The target is a Mutator family transposase from Methylobacterium durans, or possibly one domain of it: MTPATRCSRTIEHLSALTTSDVAHRVVQALDELEDAYPDRSDRVIAMEDVLQTFVRSRAGKERKAPFARFVYVTINRRLSVVR

The starting binder is an antibody Fv: VH: DVQLQESGPSLVKPSQTLSLTCSVTGDSITSDEWSWIRKFPGNRLEYMGFVRLSGKAYYNPSLKSRISITRDTSKNQYYLDLNSVTTEDTATYYCANRELDYWGQGTLVTVSA VL: DIVLTQSPATLSVTPGNSVSLSCRASQSVSKYLHWYQQKSHESPRLLIKYASTLESGIPSRFSGSGSGTDFTLSINSVETEDFGMYFCQQDETSPYTFGGGTKLEIK

Co-folded model of the target and the binder:
Amino acid sequence: MTPATRCSRTIEHLSALTTSDVAHRVVQALDELEDAYPDRSDRVIAMEDVLQTFVRSRAGKERKAPFARFVYVTINRRLSVVR
Amino acid sequence: DVQLQESGPSLVKPSQTLSLTCSVTGDSITSDEWSWIRKFPGNRLEYMGFVRLSGKAYYNPSLKSRISITRDTSKNQYYLDLNSVTTEDTATYYCANRELDYWGQGTLVTVSA
Amino acid sequence: DIVLTQSPATLSVTPGNSVSLSCRASQSVSKYLHWYQQKSHESPRLLIKYASTLESGIPSRFSGSGSGTDFTLSINSVETEDFGMYFCQQDETSPYTFGGGTKLEIK
Repeated sequence: MTPATRCSRTIEHLSALTTSDVAHRVVQALDELEDAYPDRSDRVIAMEDVLQTFVRSRAGKERKAPFARFVYVTINRRLSVVR
Repeated sequence: DVQLQESGPSLVKPSQTLSLTCSVTGDSITSDEWSWIRKFPGNRLEYMGFVRLSGKAYYNPSLKSRISITRDTSKNQYYLDLNSVTTEDTATYYCANRELDYWGQGTLVTVSA
Repeated sequence: DIVLTQSPATLSVTPGNSVSLSCRASQSVSKYLHWYQQKSHESPRLLIKYASTLESGIPSRFSGSGSGTDFTLSINSVETEDFGMYFCQQDETSPYTFGGGTKLEIK
């Protein structure tokens, strides 16, 4: 199982929770993903894969939901290569 | 507009701990990742490390046993502690975000007996 | 650690002339090479991101090119405000590193 797949599964699991620490745990999952790829070029590819997986997920399709907004903002901040 | 300001002592004695504060205004410290950079006499720049959104820190291996970068989100500040300093740690210290878009003005720290 | 070698160390130029500054990496940094300007008593200022992307608010006389290991910062028609230090910086591979700098000075 790749680090990107593990990260996507963790985010999916967190989407079903209602605890107050979900935002912190999303950030931790993304940090662990980045730690798995010491080179930026590899991290960007992995992060883009996680983003695209989330876009296609049930949780990601709820784009106005607070969880989905947080995940999109957080991933896009980390993918700031386009700006 | 995001602004960063370093504060702390300008003179530190050898073997002491150098402690600096970066105060961030214009945005929440939780909206970015934050770093410390230093510039030695002779114009050599060193990326010292950064703190992630989770609060986990990453350090340049050359400093790993001596450096600590922490943050206090309630004060919108983050910190540098550098232990066991020598005269070779004399430098201008900058705070900045991780990707170095925003820089503080820098603070000169001299390590001298 | 990735070593960034900047050349020349000092570049003397008459205002109005064009210059190119070199940054060579000891191994590939892909496009993750950035250029900064630092004038006396000021903080570094980001000029070029990702080898060739001009930062907002930076004059169009600045441009960057290259990928992998060889990078160039070009300044068309140098102005008196451009004198100072120029640094390249990579964030492809930790630890992130800076070049040794090129001093641009008036001839």

The site is mostly helical, with an acidic patch (Asp31, Glu34, Asp35), a stretch around Arg40 and Ser41, and an arginine- and valine-rich segment from Arg77 to Arg83. Target residues have no prefix, while H: and L: mark the antibody's heavy and light chains, each numbered sequentially. Every structure and binding effect here is computed, not measured.

Do H:Tyr58Glu, L:Tyr32Phe and L:Tyr50Leu improve on the starting affinity? H:Tyr58 hydrogen-bonds to Asp35, L:Tyr32 rests against Arg40 and Ser41, and L:Tyr50 hydrogen-bonds to Arg40 and touches Val81. Yes, predicted affinity is better, and this variant becomes the incumbent, the design that further mutations build on. L:Phe32 adds Val82, L:Leu50 shifts to Arg83, and H:Glu58 sits near the like-charged Asp35. Nonpolar packing may outweigh the lost hydrogen bonds, but no single mutation can take the credit.

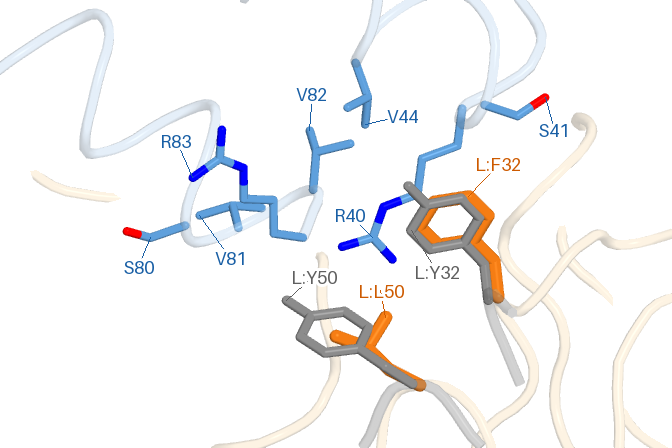
L:Tyr32Phe and L:Tyr50Leu near Arg40, Ser41, Val82 and Arg83, with old side chains gray, new ones orange and target residues blue. Dashes in these pictures mark polar contacts in a single prediction; a bond that most other predictions lack is treated as absent in the text.

Does the antibody bind better with H:Leu53Phe? This CDR-H2 leucine leans on Arg78. No, predicted binding is far worse. No reliable pose emerges, so contacts cannot explain the drop.

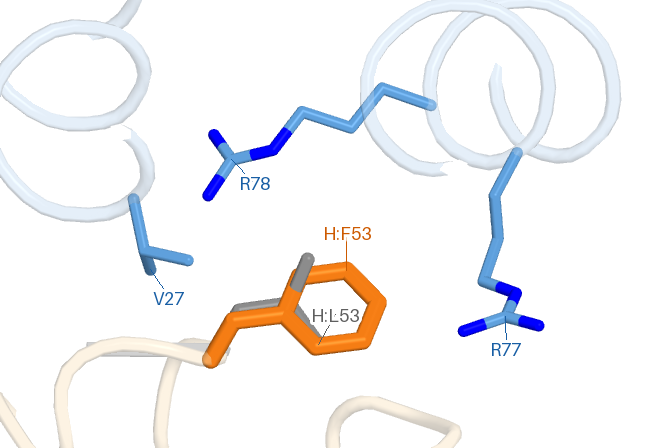
H:Leu53Phe laid onto the incumbent's pose, near Val27, Arg77 and Arg78.

Do H:Arg52Asn and H:Ser54Thr make the binder less sticky? H:Arg52 forms salt bridges with Asp31, Glu34 and Asp35, and H:Ser54 hydrogen-bonds to Asp31. Yes, it is predicted to be far less sticky. Its placement is uncertain, but losing a positive charge facing three acids is a plausible cause.

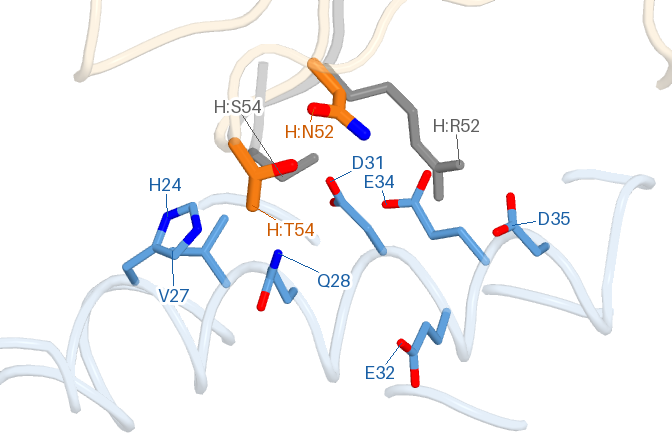
H:Arg52Asn and H:Ser54Thr laid onto the incumbent's pose, near Asp31, Glu34 and Asp35.

Do H:Arg52Thr, L:Leu50Tyr and L:Glu92Gln give better affinity than the incumbent has? H:Arg52 bridges the acidic patch, L:Leu50 touches Arg83, and L:Glu92 hydrogen-bonds to Arg40 and Ser41. No, computed affinity is much poorer, and the complex cannot be modelled with confidence. The missing arginine is again a suspect, though it does not change alone.

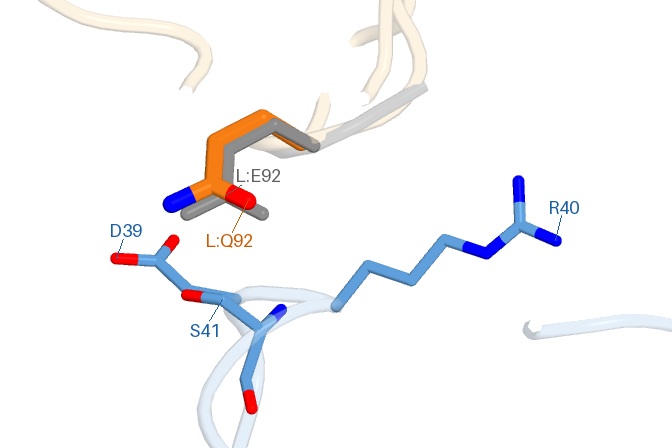
L:Glu92Gln laid onto the incumbent's pose, near Asp39, Arg40 and Ser41.

Is binding better with H:Glu99Phe and L:Glu92Asn? H:Glu99, in CDR-H3, pairs with Arg40 and contacts Val81 and Val82, while L:Glu92, in CDR-L3, holds Arg40 and Ser41 close to the acidic Asp39. Yes, predicted binding is far better, and both mutations carry forward. H:Phe99 packs against Arg40 and both valines, and L:Asn92 keeps most of the hydrogen bonds. Removing repulsion from Asp39 may help, as may the new packing.

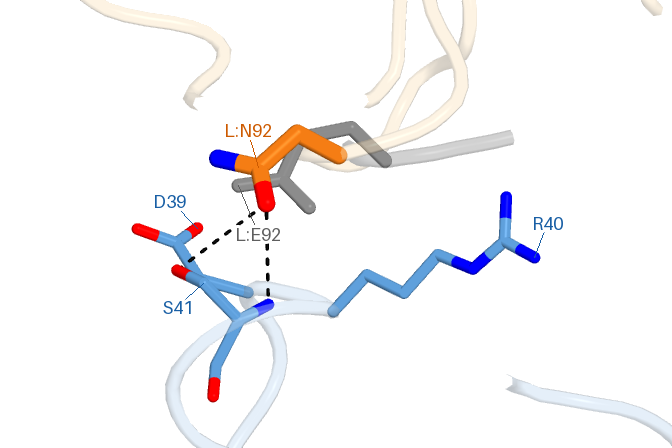
L:Glu92Asn beside Asp39, Arg40 and Ser41.

Does H:Leu53Asp make the binder less sticky? The leucine now lies against Arg77 and Arg78. Yes, it is less sticky in the prediction. The aspartate gains a salt bridge to Arg78 but approaches Asp31, so repulsion and lost packing probably outweigh the gain.

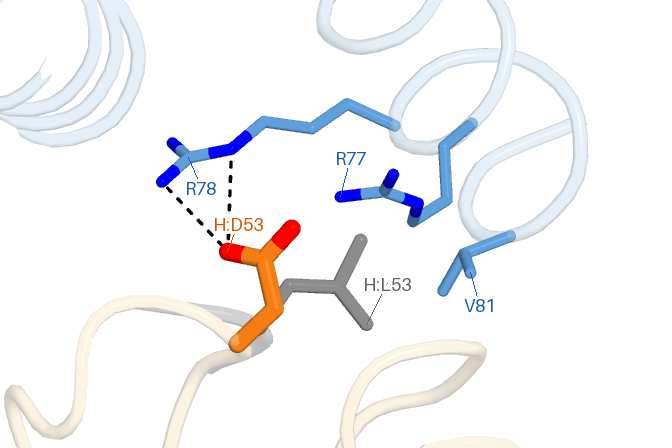
H:Leu53Asp beside Arg77, Arg78 and Val81.

Does H:Glu58Phe improve affinity? The glutamate sits close to Asp35, another acid. No, predicted affinity is poorer. The phenylalanine finds no lasting contact, so relieving the repulsion apparently does not pay for an idle hydrophobic ring.

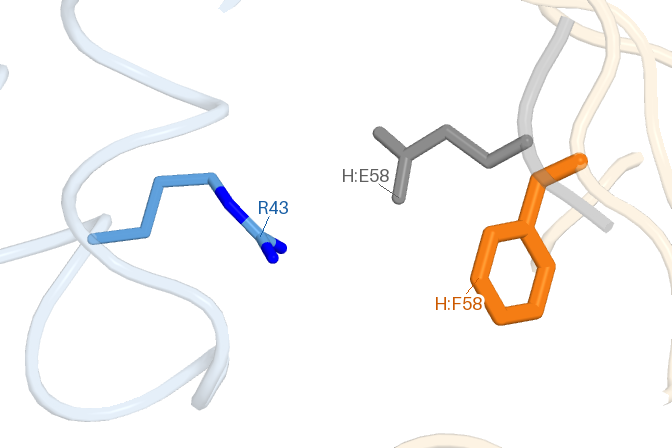
H:Glu58Phe near Arg43.

Does the present incumbent bind better with H:Leu53Phe? The leucine still touches Arg77 and Arg78. Yes, modelled binding improves, and the mutation stays. The ring keeps both arginines and reaches Val81, probably covering more surface. The same mutation fared far worse before H:99 and L:92 changed, so its effect depends on context.

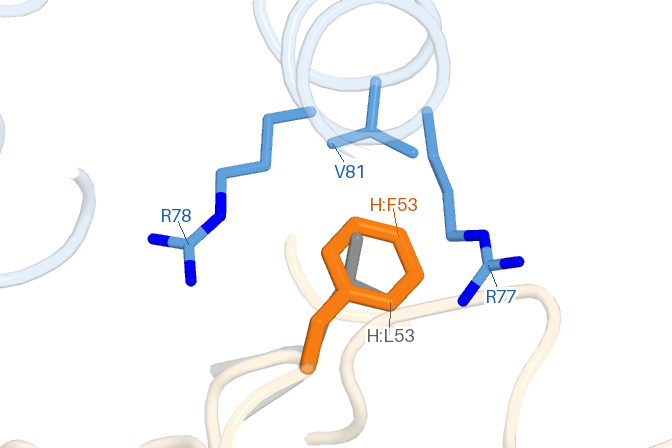
H:Leu53Phe beside Arg77, Arg78 and Val81.

With H:Ser31Asn and H:Phe99Glu, does the binder become less sticky? H:Ser31, in CDR-H1, has no steady partner, while H:Phe99 covers Arg40, Val81 and Val82. No, it is predicted to be stickier and becomes the incumbent. H:Asn31 hydrogen-bonds to Arg77, and H:Glu99 regains its Arg40 salt bridge. Elsewhere, H:Glu58 pairs with Arg43, while Glu34 loses its bridges to H:Arg52 and H:Arg98. Either mutation could be behind the net gain.

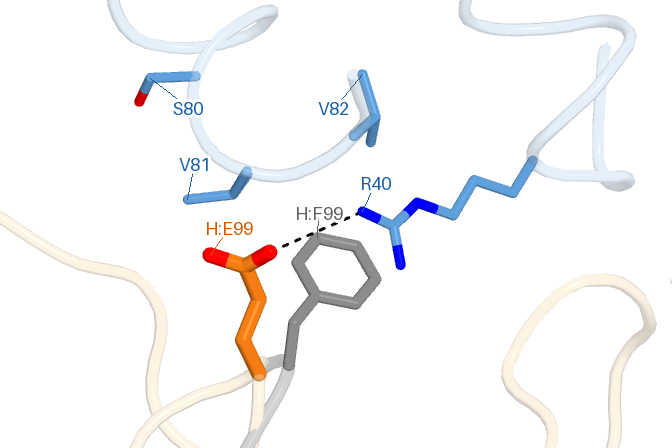
H:Phe99Glu beside Arg40, Ser80, Val81 and Val82.

Does the reversion H:Phe53Leu give better affinity? The ring spans Arg77, Arg78 and Val81. No, computed affinity is much poorer. Leucine retains the arginines but loses Val81, suggesting that the ring's reach matters in this setting.

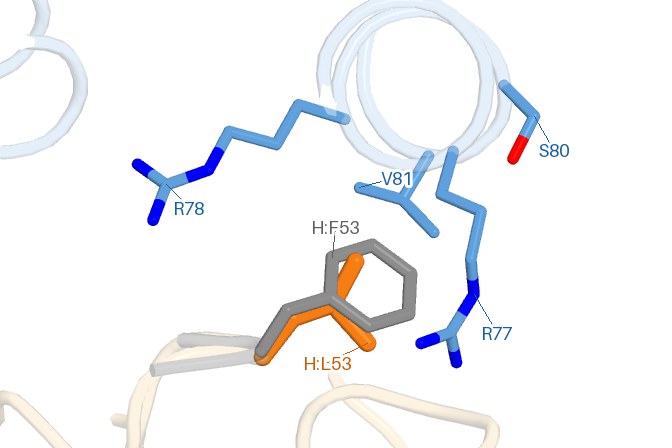
H:Phe53Leu beside Arg77, Arg78 and Val81.

Does the antibody bind better with H:Arg52Lys and L:Asn92Thr? H:Arg52 bridges Asp31 and Asp35, and L:Asn92 hydrogen-bonds to Arg40 and Ser41. No, predicted binding is far worse. Lysine bridges only Asp35, and threonine keeps only the backbone bond to Arg40. Matching charge or polarity seems insufficient when hydrogen-bonding geometry changes.

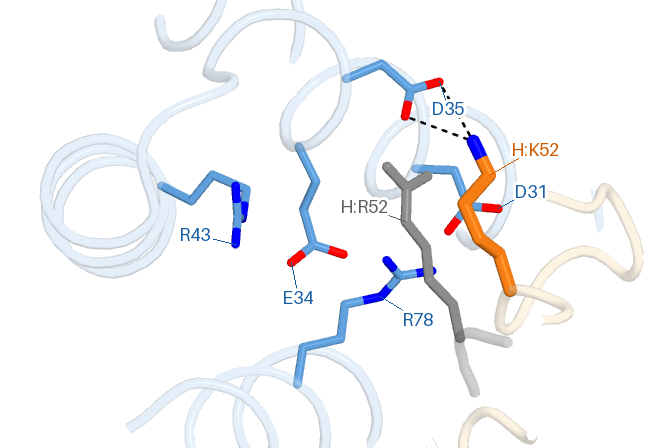
H:Arg52Lys beside Asp31, Glu34 and Asp35.

Is the binder less sticky with L:Phe32Ser? This CDR-L1 ring rests against Arg40 and Ser41. Yes, it is expected to be much less sticky. There is no trustworthy pose, but serine is probably too small to replace that packing surface.

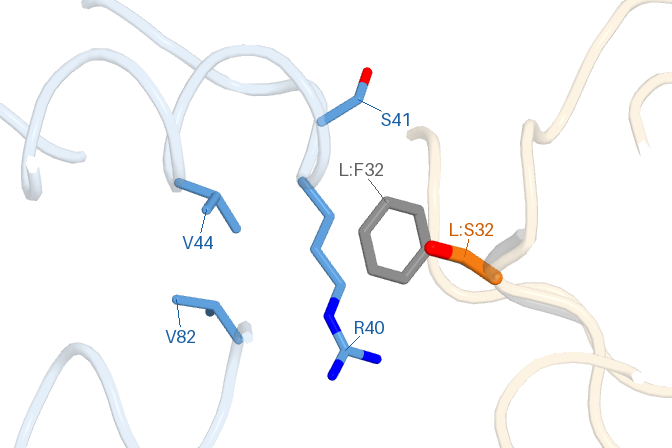
L:Phe32Ser laid onto the incumbent's pose, near Arg40 and Ser41.

Do H:Ser54Tyr, H:Arg98Asn and L:Asn92Arg raise affinity? H:Ser54 hydrogen-bonds to Asp31, H:Arg98 touches Val81 and lies near Arg43, and L:Asn92 holds Arg40 and Ser41. No, predicted affinity falls sharply, and the binder's placement is unresolved. Bulky replacements for two small hydrogen-bonding residues may crowd the interface, though the three effects cannot be separated.

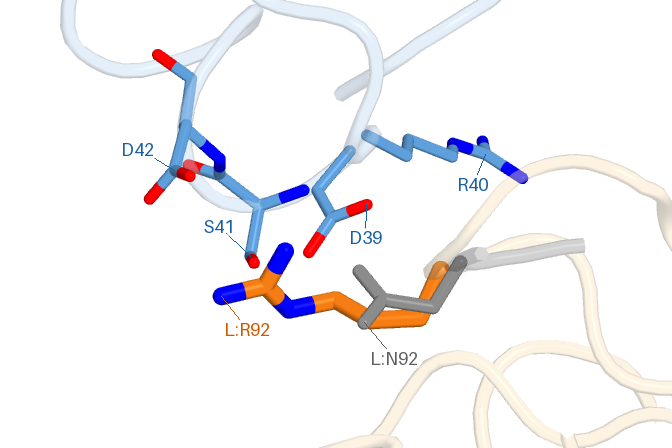
L:Asn92Arg laid onto the incumbent's pose, near Asp39, Arg40 and Ser41.

Is binding better with H:Ser54Thr and L:Ser30Leu? H:Ser54 has its Asp31 hydrogen bond, whereas L:Ser30 only grazes Ser41. No, computed binding is far worse, with no dependable structure to inspect. Threonine's extra methyl may fit poorly beside Asp31, but the leucine could also be responsible.

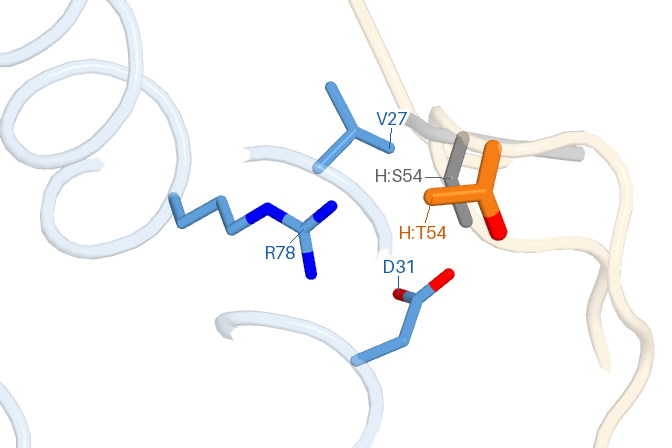
H:Ser54Thr laid onto the incumbent's pose, near Val27, Asp31 and Arg78.

Does L:Phe32Leu make the binder less sticky? The phenylalanine contacts both Arg40 and Ser41. Yes, the prediction is far less sticky. Leucine touches Arg40 alone, which suggests that this spot needs a broad, flat ring and not merely a hydrophobic group.

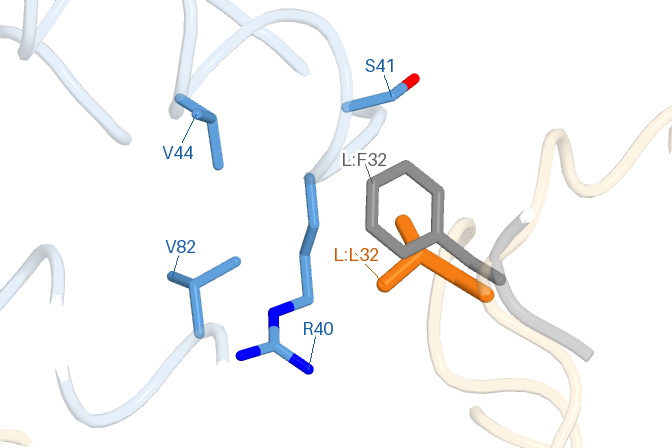
L:Phe32Leu beside Arg40, Ser41, Val44 and Val82.

Does H:Asn31Val give better affinity than the incumbent has? The asparagine hydrogen-bonds to Arg77. No, predicted affinity is about equal, and the incumbent stays. Valine makes no stable contact, and H:Thr30 also loses its backbone bond to Arg77. Those bonds may be worth little, or a new one between L:Thr93 and Asp39 may compensate.

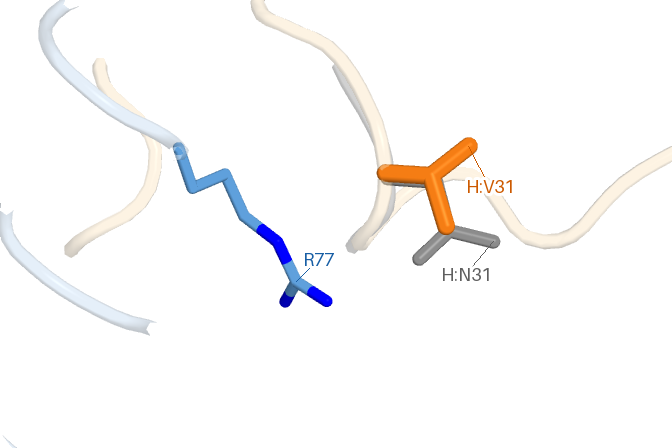
H:Asn31Val near Arg77.

The best design carries H:Ser31Asn, H:Leu53Phe, H:Tyr58Glu, L:Tyr32Phe, L:Tyr50Leu and L:Glu92Asn. It has a confidently modelled interface and is predicted to bind far better than the start: VH: DVQLQESGPSLVKPSQTLSLTCSVTGDSITNDEWSWIRKFPGNRLEYMGFVRFSGKAEYNPSLKSRISITRDTSKNQYYLDLNSVTTEDTATYYCANRELDYWGQGTLVTVSA VL: DIVLTQSPATLSVTPGNSVSLSCRASQSVSKFLHWYQQKSHESPRLLIKLASTLESGIPSRFSGSGSGTDFTLSINSVETEDFGMYFCQQDNTSPYTFGGGTKLEIK

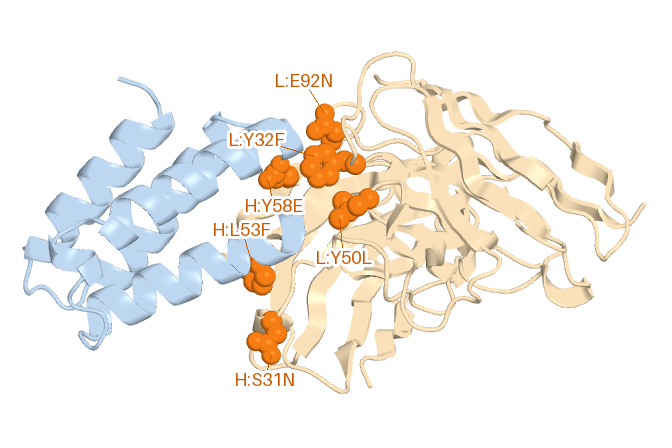
The final complex, with the target pale blue, the binder pale orange and side chains that differ from the start as orange spheres.

Against the acidic patch, the predictions favor arginine at H:52, supported by H:Lys56 and a small hydrogen-bonding serine at H:54. Every variant altering H:52 or H:54 fares far worse, although neither position changes alone. Around Arg40 and Ser41, they favor an aromatic ring at L:32, a neutral asparagine at L:92, and acids at L:91 and H:99 to pair with Arg40, though phenylalanine is also workable at H:99. Over Arg77, Arg78 and Val81, they favor phenylalanine at H:53, at least in designs carrying L:Asn92. H:31 is more forgiving.

The predictions argue against shrinking the rings at L:32 and H:53, placing an acid at H:53, or swapping H:Glu58 for a hydrophobic ring with nothing to touch.